# Shaping a nanobody against the toxin RelE

The target is the addiction module toxin RelE from Candidatus Synechococcus spongiarum: MATGRRLEHSGEFERALQSFAKKDRRLREQVGKVLELRLQQGPGNDPKLQRVEGCPVFKTRIPAQGRGKRGGARVIYYCDHERLLPLFIYIKSKKENTNREDIGQIRNALQAAGLWPE

The starting binder is a nanobody (VHH): QVQLQESGGGLVQPGGSLRLSCAASGLTFSNRYIGWFRQAPGKEREFVAMINVGFGVTDYADSVKGRFTISRDNGKNTVYLQMDSLKPEDTAVYYCAALRRGSWFYDRPESYASWGQGTQVTVSS

Computed backbone of the complex, before any changes:
């Protein structure tokens, strides 16, 4: 029963998504479809991100329909039983995994949302 | 419970300007999306502009980019739509609305709840 989890928003994620969507007009729709599933079902088998102080932060793949062999985007999101908060987005063909600088951005977003442990 | 009231509509000549206001009550002005939509006679409501009042993130329909500017005054719980270089095709009833919590797609009327009553904008010579 997936009625208790709410979608929350972060300004940095929205700005990044708008920037990527200029080159891929369907990207916002594709992200929305995947996040809607995660809202209903939780993170499923999405890999959990390390080095975020045990926060329930996961990575999901965004299908790249019409992108050929470049691969799609990846979205990093926080998800617990109360909320889902998209934190970070990157394009697979330009970055394989999150680096230290990306982890810093994710930490800042979690702190701004009051979700970072302290 | 959010209640929204639009104001600032009227009759204006082509090329003119108007500023619409959307005053909110019952809304904690935090991390919410407020959208402007418009509806011409015989047409469906169409997306005009959106702002997240917490972060200031905005977006616009292609038909109004460069002419319309959405902004906010959080101290007054009010969102504004500055409409410049108005054209006859901008004639419509303009509505503001608050995005339903948990909705992703801010350019779809069905994603919104708490609609205002609308304000008429007429652009004619």
């Amino acid at each position: 029963m997936a009625t208790g989890r709410r979608l929350e928003h972060s300004g940095e994620f929205e700005r990044a998504l708008q920037s990527f969507a200029k080159k891929d007009r369907r990207l916002r729709e594709q992200v929305g479809k995947v996040l809607e599933l995660r809202l209903q079902q939780g993170p499923g088998n999405d890999p959990k991100l390390q080095r975020v102080e045990g926060c329930p932060v996961f990575k999901t793949r965004i299908p790249a329909q019409g992108r050929g062999k470049r691969g799609g985007a990846r979205v990093i999101y926080y998800c617990d039983h109360e909320r889902l908060l998209p934190l970070f987005i990157y394009i697979k063909s330009k970055k394989e995994n999150t680096n230290r600088e990306d982890i810093g951005q994710i930490r800042n977003a979690l702190q701004a949302a009051g979700l970072w442990p302290e | 419970q959010v209640q929204l009231q639009e104001s600032g509509g009227g009759l204006v000549q082509p090329g003119g300007s108007l500023r619409l206001s959307c005053a909110a009550s019952g809304l904690t002005f935090s991390n919410r999306y407020i959208g402007w939509f418009r509806q011409a006679p015989g047409k469906e409501r169409e997306f005009v502009a959106m702002i997240n009042v917490g972060f200031g993130v905005t977006d616009y329909a292609d038909s109004v980019k460069g002419r319309f500017t959405i902004s906010r005054d959080n101290g007054k719980n009010t969102v504004y739509l500055q409409m410049d270089s108005l054209k006859p095709e901008d004639t419509a009833v303009y509505y503001c609305a608050a995005l339903r919590r948990g909705s992703w797609f801010y350019d779809r009327p069905e994603s919104y709840a708490s609609w205002g009553q609308g304000t008429q904008v007429t652009v004619s010579s």

The site on RelE runs from a strand (Arg6 to Glu8) through a loop at His9 into helical stretches spanning Gly11 to Gln18 and Arg28 to Leu39. The nanobody meets it with its three binding loops, CDR1 to CDR3. Numbering is sequential along each chain, with no antibody scheme applied.

All structures and effects on binding here come from a prediction model's assessment of the interface, not from measurement. Each step mutates the template, meaning the best nanobody so far.

## The starting contacts

Step 1, p.Tyr33Arg, replaces a CDR1 ring that rests on target His9 and hydrogen bonds to His9 and Glu14. It is predicted to impair binding severely. The model cannot place this variant reliably; perhaps a long, flexible arginine is a poor substitute for a flat, polar ring.

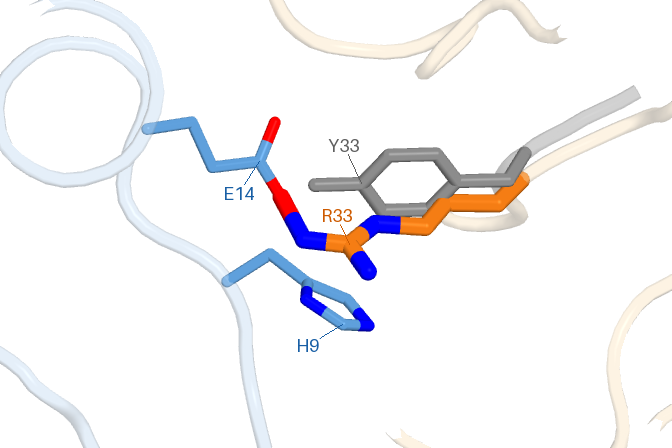
The p.Tyr33Arg mutation beside target His9 and Glu14, with the old side chain gray, the new one orange and target residues blue. In every panel, a dashed line is a polar contact in that particular model; the description keeps to bonds found in a majority of the models.

Step 2 makes p.Phe105Leu in CDR3, where phenylalanine lies against target Glu29 and Gly32. The change is computed to be highly unfavorable, and no dependable complex emerges. Glycine leaves a flat patch on a helix, which a ring may cover better than a branched chain.

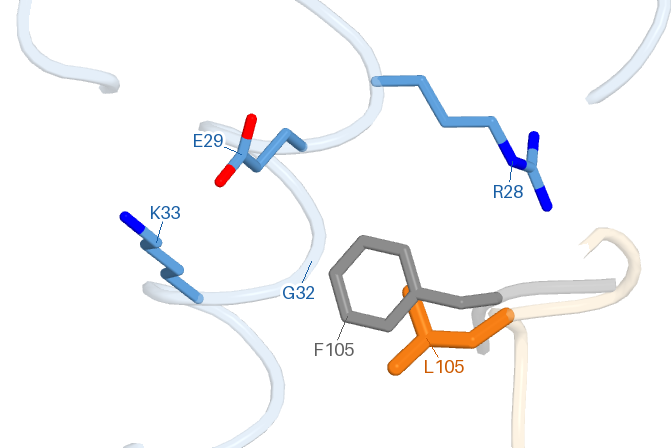
The p.Phe105Leu variant laid onto the earlier pose, near target Arg28, Glu29, Gly32 and Lys33.

Step 3, p.Val57Ala, shortens a CDR2 side chain that touches target Glu14 and Arg15. This is predicted to diminish binding sharply. The binding mode becomes uncertain, possibly because alanine cannot reach the carbon stems of those charged residues.

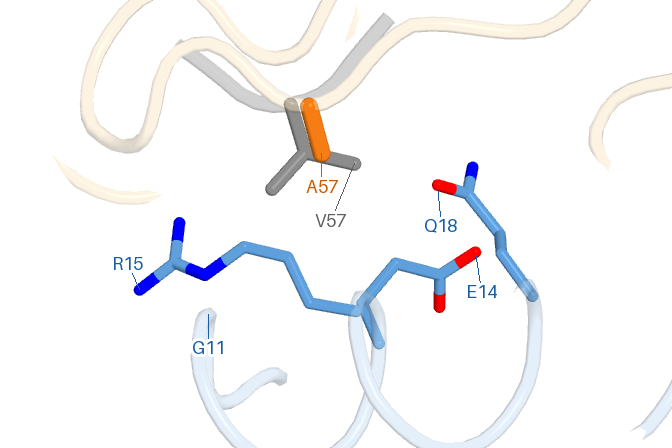
The p.Val57Ala mutation with target Gly11, Glu14, Arg15 and Gln18.

## Around target Glu14 and Gln18

Step 4 is p.Thr58Ile, at a residue whose backbone hydrogen bonds to target Gln18. It is predicted to improve binding and becomes the template. Ile58 only grazes Gln18, the backbone of binder Ser103 gains a hydrogen bond to target His9, and binder Phe105 leaves target Gly32. These shifts do not clearly explain the gain.

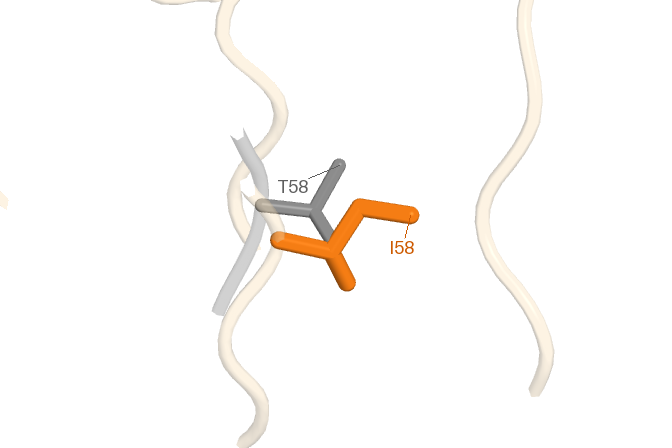
The p.Thr58Ile mutation, with no target residue close enough to draw.

Step 5 combines p.Val57Phe + p.Gly102Asn. Val57 sits on target Glu14 and Arg15, while Gly102 brushes target Leu7. The pair is predicted to boost binding and is carried forward.

Phe57 covers target Glu14 and Gln18, and Asn102 lightly touches target Arg5, Leu7, Glu36 and Leu39. Binder Arg101 gains a backbone-to-backbone hydrogen bond with target Leu7, and binder Tyr33 and Phe55 pick up contacts with target Glu14, although binder residues 103, 104 and 106 each lose a hydrogen bond. Broader helix coverage and a resettled CDR3 could both contribute.

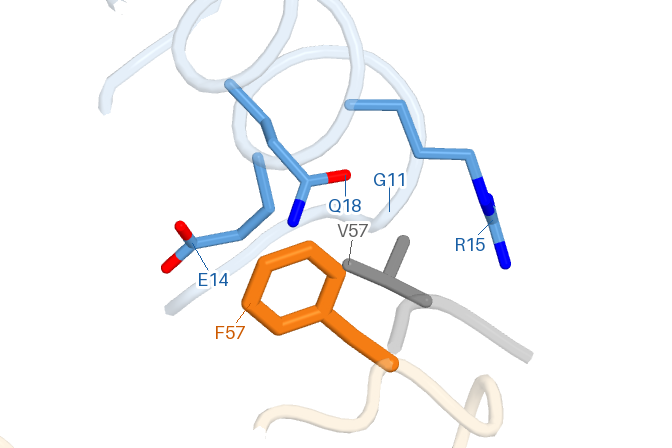
The p.Val57Phe mutation with target Gly11, Glu14, Arg15 and Gln18.

Step 6, p.Tyr33Ile, revisits the ring that contacts target His9 and Glu14. It is computed to be unfavorable. Ile33 still touches His9, but its side chain cannot hydrogen bond to Glu14, a likely cost. Binder Phe55 also loses contacts with target Glu14 and Arg15.

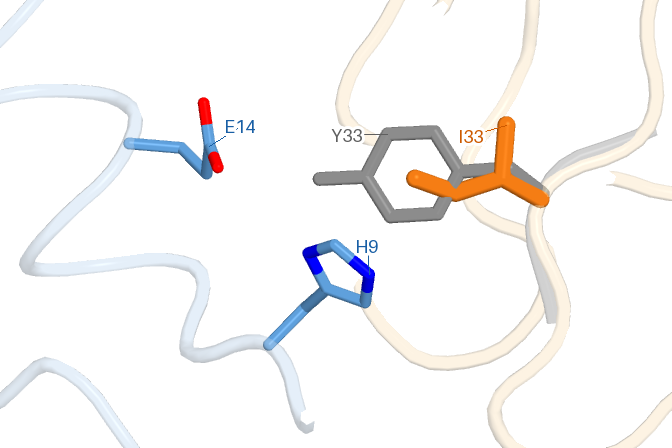
The p.Tyr33Ile mutation beside target His9 and Glu14.

## CDR3 between strand and helix

Step 7 tries p.Ser103Thr + p.Arg108Trp. Ser103 skims target Leu7, His9 and Glu36, and Arg108 just reaches target Glu29. Together they are predicted to impair binding greatly. With no trustworthy pose, crowding by the larger side chains is only a guess.

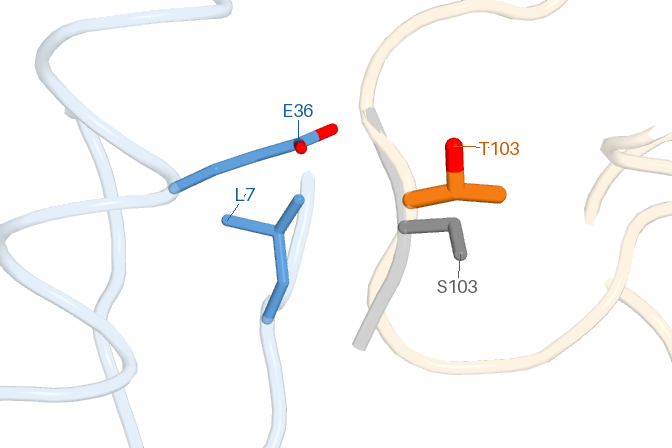
The p.Ser103Thr mutation near target Leu7 and Glu36.

Step 8 is p.Leu99Ile + p.Phe105Ser. Leu99 hardly meets target His9, whereas Phe105 now lies across target Glu29, Gly32 and Glu36. The result is computed to be strongly unfavorable. Neither new residue holds a steady contact, and despite some gains elsewhere, the backbone bonds to target Leu7 and Glu36 disappear. Losing the ring is a plausible cause, given step 2, but Ile99 may share the blame.

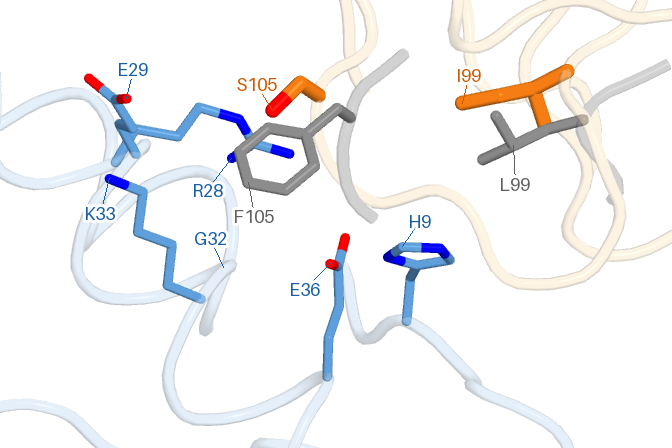
The p.Leu99Ile + p.Phe105Ser mutations with target His9, Glu29, Gly32 and Glu36.

Step 9, p.Arg101Leu, changes a residue that lies against the like-charged target Arg6 and pairs its backbone with target Leu7. It is predicted to leave binding about the same, so the template keeps arginine. Leu101 retains the backbone bond; relief from charge repulsion may offset the lost packing.

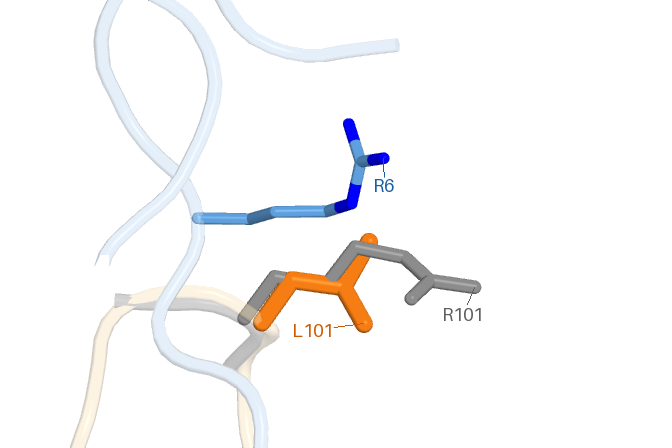
The p.Arg101Leu mutation next to target Arg6.

## The hydrophobic patch and the His9 loop

Step 10 brings p.Tyr33His + p.Phe55Asn + p.Ile58Thr + p.Trp104Phe. Tyr33 contacts target His9 and Glu14, Phe55 spans target His9 to Gly11 plus Glu14 and Arg15, and Ile58 grazes target Gln18. Trp104 occupies a largely hydrophobic patch formed by target Leu7, Phe13, Leu17, Arg28, Val31, Gly32, Leu35 and Glu36. The set is predicted to improve binding and becomes the template.

His33 preserves both contacts, Asn55 touches target Gly11 and hydrogen bonds to Glu14, and Thr58 stays peripheral. Phe104 covers the same patch except Phe13, giving up a hydrogen bond to the target Arg28 backbone. Binder Asn31, Phe57 and Asp59 gain contacts with target His9, Arg15 and Gln18, respectively. An extra polar partner may suit the Glu14 carboxylate, but no single mutation can take the credit.

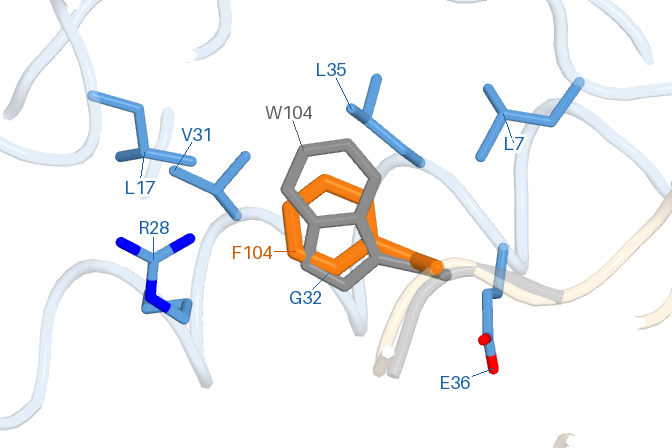
The p.Trp104Phe mutation among target Leu7, Leu17, Arg28, Val31, Gly32, Leu35 and Glu36.

Step 11 makes p.Asn31Ser + p.Arg108Lys. Asn31 hydrogen bonds to target Glu8 and leans on His9, while Arg108 brushes target Glu29. The pair is computed to be roughly neutral and is not kept. Ser31 scarcely reaches His9 and Lys108 has no stable partner, suggesting that these edge contacts add little.

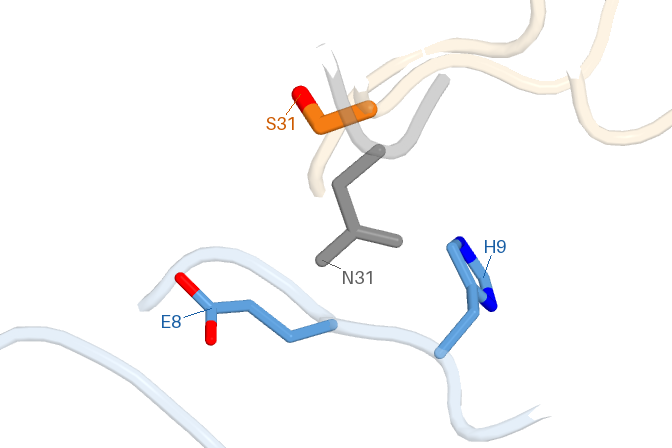
The p.Asn31Ser mutation beside target Glu8 and His9.

## The CDR3 tip and the helix faces

Step 12 is p.Phe57Asn + p.Phe105Leu. The first ring covers target Glu14, Arg15 and Gln18, and the second covers target Glu29, Gly32, Lys33 and Glu36. The mutations are predicted to diminish binding greatly. Asn57 has just a hydrogen bond to Glu14, Leu105 shifts to target Arg28 and Glu29, and binder Arg101 loses its backbone pairing. New hydrogen bonds apparently cannot make up for the aromatic packing.

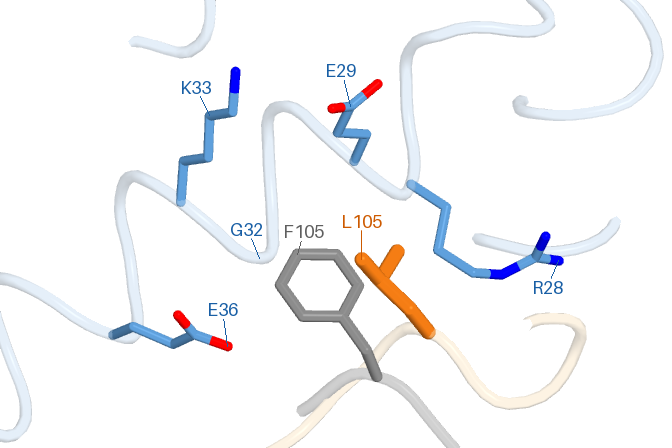
The p.Phe105Leu mutation with target Arg28, Glu29, Gly32, Lys33 and Glu36.

Step 13, p.Asn102Gly, restores the starting residue at a position only lightly touching target Arg5, Leu7, Glu36 and Leu39. It is computed to be very unfavorable. Local contacts change little, yet binder Arg101 loses its bond to target Leu7, as does binder Asn31 to target Glu8. Glycine's flexibility may loosen the loop, which fits the Leu7 bond first appearing alongside Asn102.

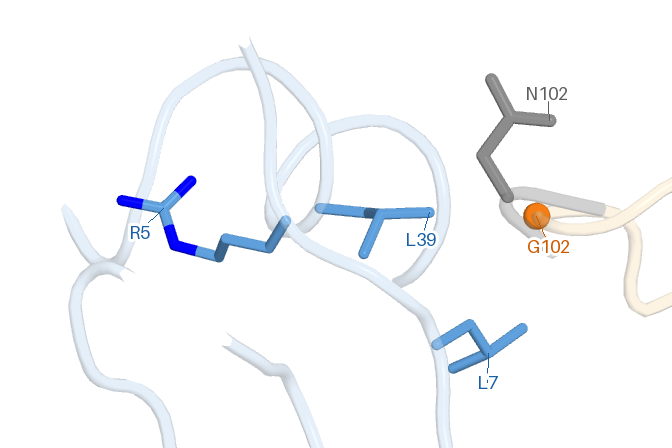
The p.Asn102Gly mutation near target Arg5, Leu7 and Leu39.

Step 14 combines p.Phe29Ser + p.Phe57Ile + p.Asn102Gly + p.Phe104Trp. In the binder, Phe29 has no lasting target contact, Phe57 covers the Glu14 helix, Asn102 skims the site and Phe104 fills the hydrophobic patch. The combination is predicted to impair binding severely, with no reliable complex to inspect. Gly102 alone could account for this, so the other mutations cannot be judged.

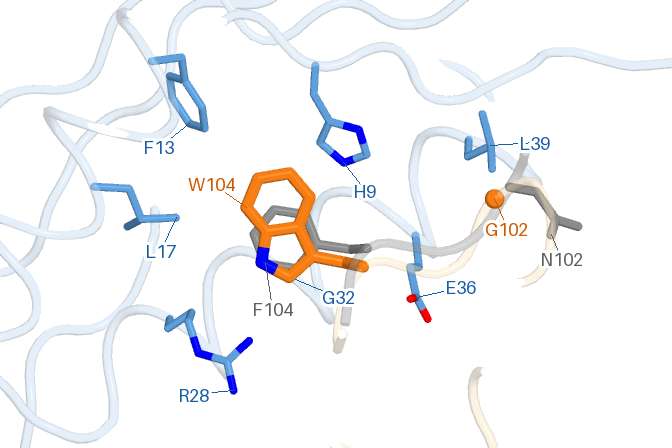
The p.Asn102Gly + p.Phe104Trp mutations with target His9, Phe13, Leu17, Arg28, Gly32, Glu36 and Leu39.

Step 15, p.Asn102Phe + p.Phe105Tyr, changes the light contact near target Leu39 and the ring over target Gly32. It is computed to be strongly unfavorable. Phe102 settles on Leu39, while Tyr105 contacts only target Glu29, hydrogen bonding to its backbone. The pairing with target Leu7 is lost, so the added bulk may displace CDR3.

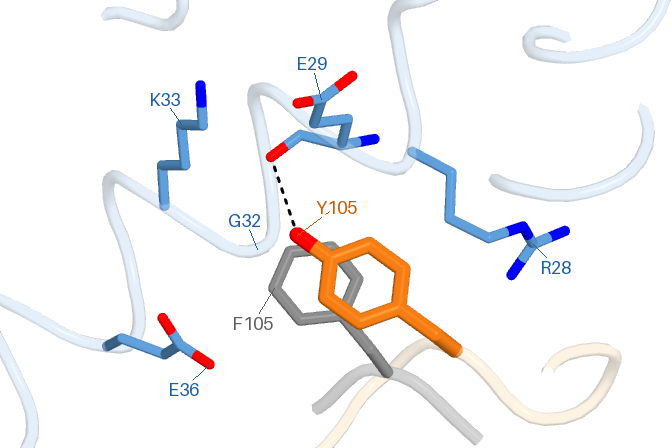
The p.Phe105Tyr mutation with target Arg28, Glu29, Gly32, Lys33 and Glu36.

Step 16 tries p.Asn31Tyr + p.Phe57Tyr + p.Asn102Gly + p.Ser103Leu. Asn31 contacts target Glu8 and His9, Phe57 covers target Glu14, Arg15 and Gln18, and the other two both brush target Leu7 and Glu36. This is predicted to diminish binding sharply. Tyr31 finds no steady partner, Tyr57 moves to target His9, Gly11 and Glu14, and binder Phe104 loses target Val31. Gly102 is again a suspect, though not isolated here.

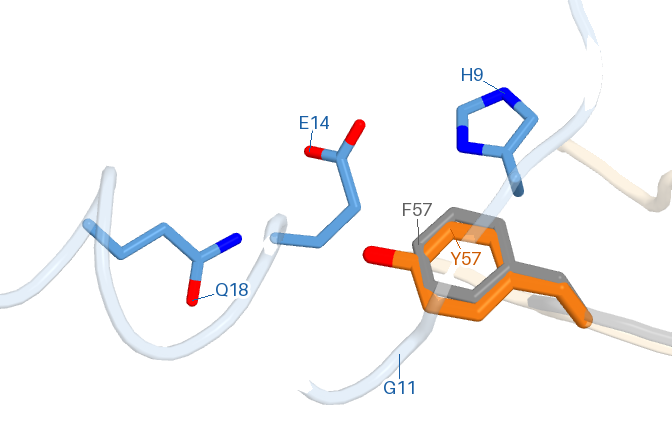
The p.Phe57Tyr mutation, with the old binder laid onto the new pose, near target His9, Gly11, Glu14 and Gln18.

Step 17 makes p.Phe105Ile at the ring spanning target Glu29, Gly32, Lys33 and Glu36. It is predicted to impair binding. Ile105 reaches only target Arg28 and Glu29, and the hydrogen bonds to target Leu7 and Glu8 vanish. Hydrophobicity without a flat shape seems insufficient.

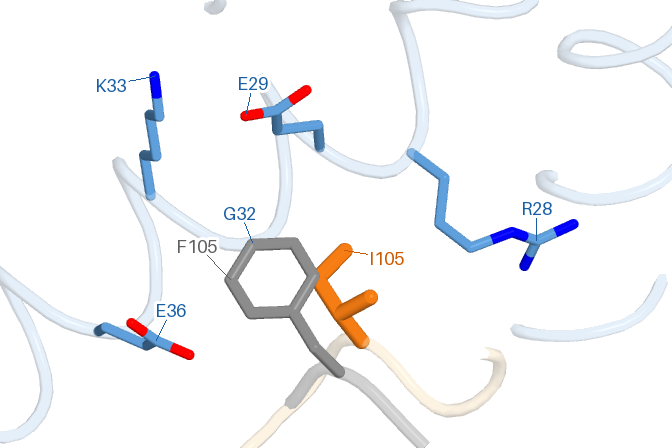
The p.Phe105Ile mutation with target Arg28, Glu29, Gly32, Lys33 and Glu36.

Step 18, p.Ser103Asn, alters a residue in faint contact with target Leu7 and Glu36. It is computed to be highly unfavorable. Asn103 grazes target Leu7 and His9, binder Asn102 bonds to the Leu7 backbone in place of Arg101, and binder Asn31 loses its contacts. A larger side chain probably forces the loop to rearrange.

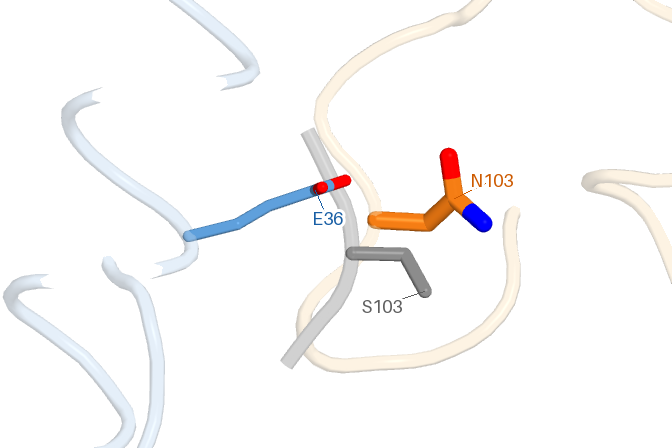
The p.Ser103Asn mutation next to target Glu36.

## What RelE wants from a binder

The best design is the step 10 template, predicted to bind far better than the start. It carries p.Tyr33His + p.Phe55Asn + p.Val57Phe + p.Gly102Asn + p.Trp104Phe.

Its sequence is: QVQLQESGGGLVQPGGSLRLSCAASGLTFSNRHIGWFRQAPGKEREFVAMINVGNGFTDYADSVKGRFTISRDNGKNTVYLQMDSLKPEDTAVYYCAALRRNSFFYDRPESYASWGQGTQVTVSS

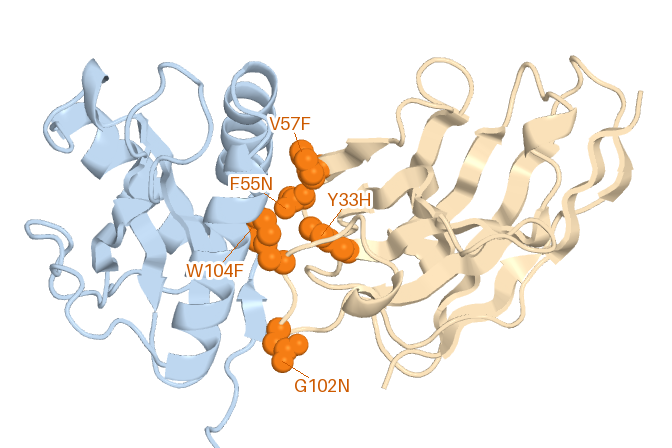
The final complex, with RelE pale blue, the nanobody pale orange and side chains that differ from the start as orange spheres.

The predictions favor an interface carried by aromatic binder residues: Phe104 in the hydrophobic patch, Phe105 over target Gly32, and Phe57 along target Glu14 to Gln18. Around target Glu14 they favor hydrogen bond donors, with a polar ring at binder position 33 and, less certainly, Asn55.

Loop shape appears to matter too. The models prefer Asn102 and a small Ser103, which hardly touch RelE but may hold binder residue 101 against the backbone of target Leu7. Position 101 itself accepts arginine or leucine, and binder positions 31 and 108 tolerate conservative changes.

The predictions argue against arginine or isoleucine at binder position 33, alanine at 57, glycine at 102, extra bulk at 103, and branched aliphatic side chains at 105.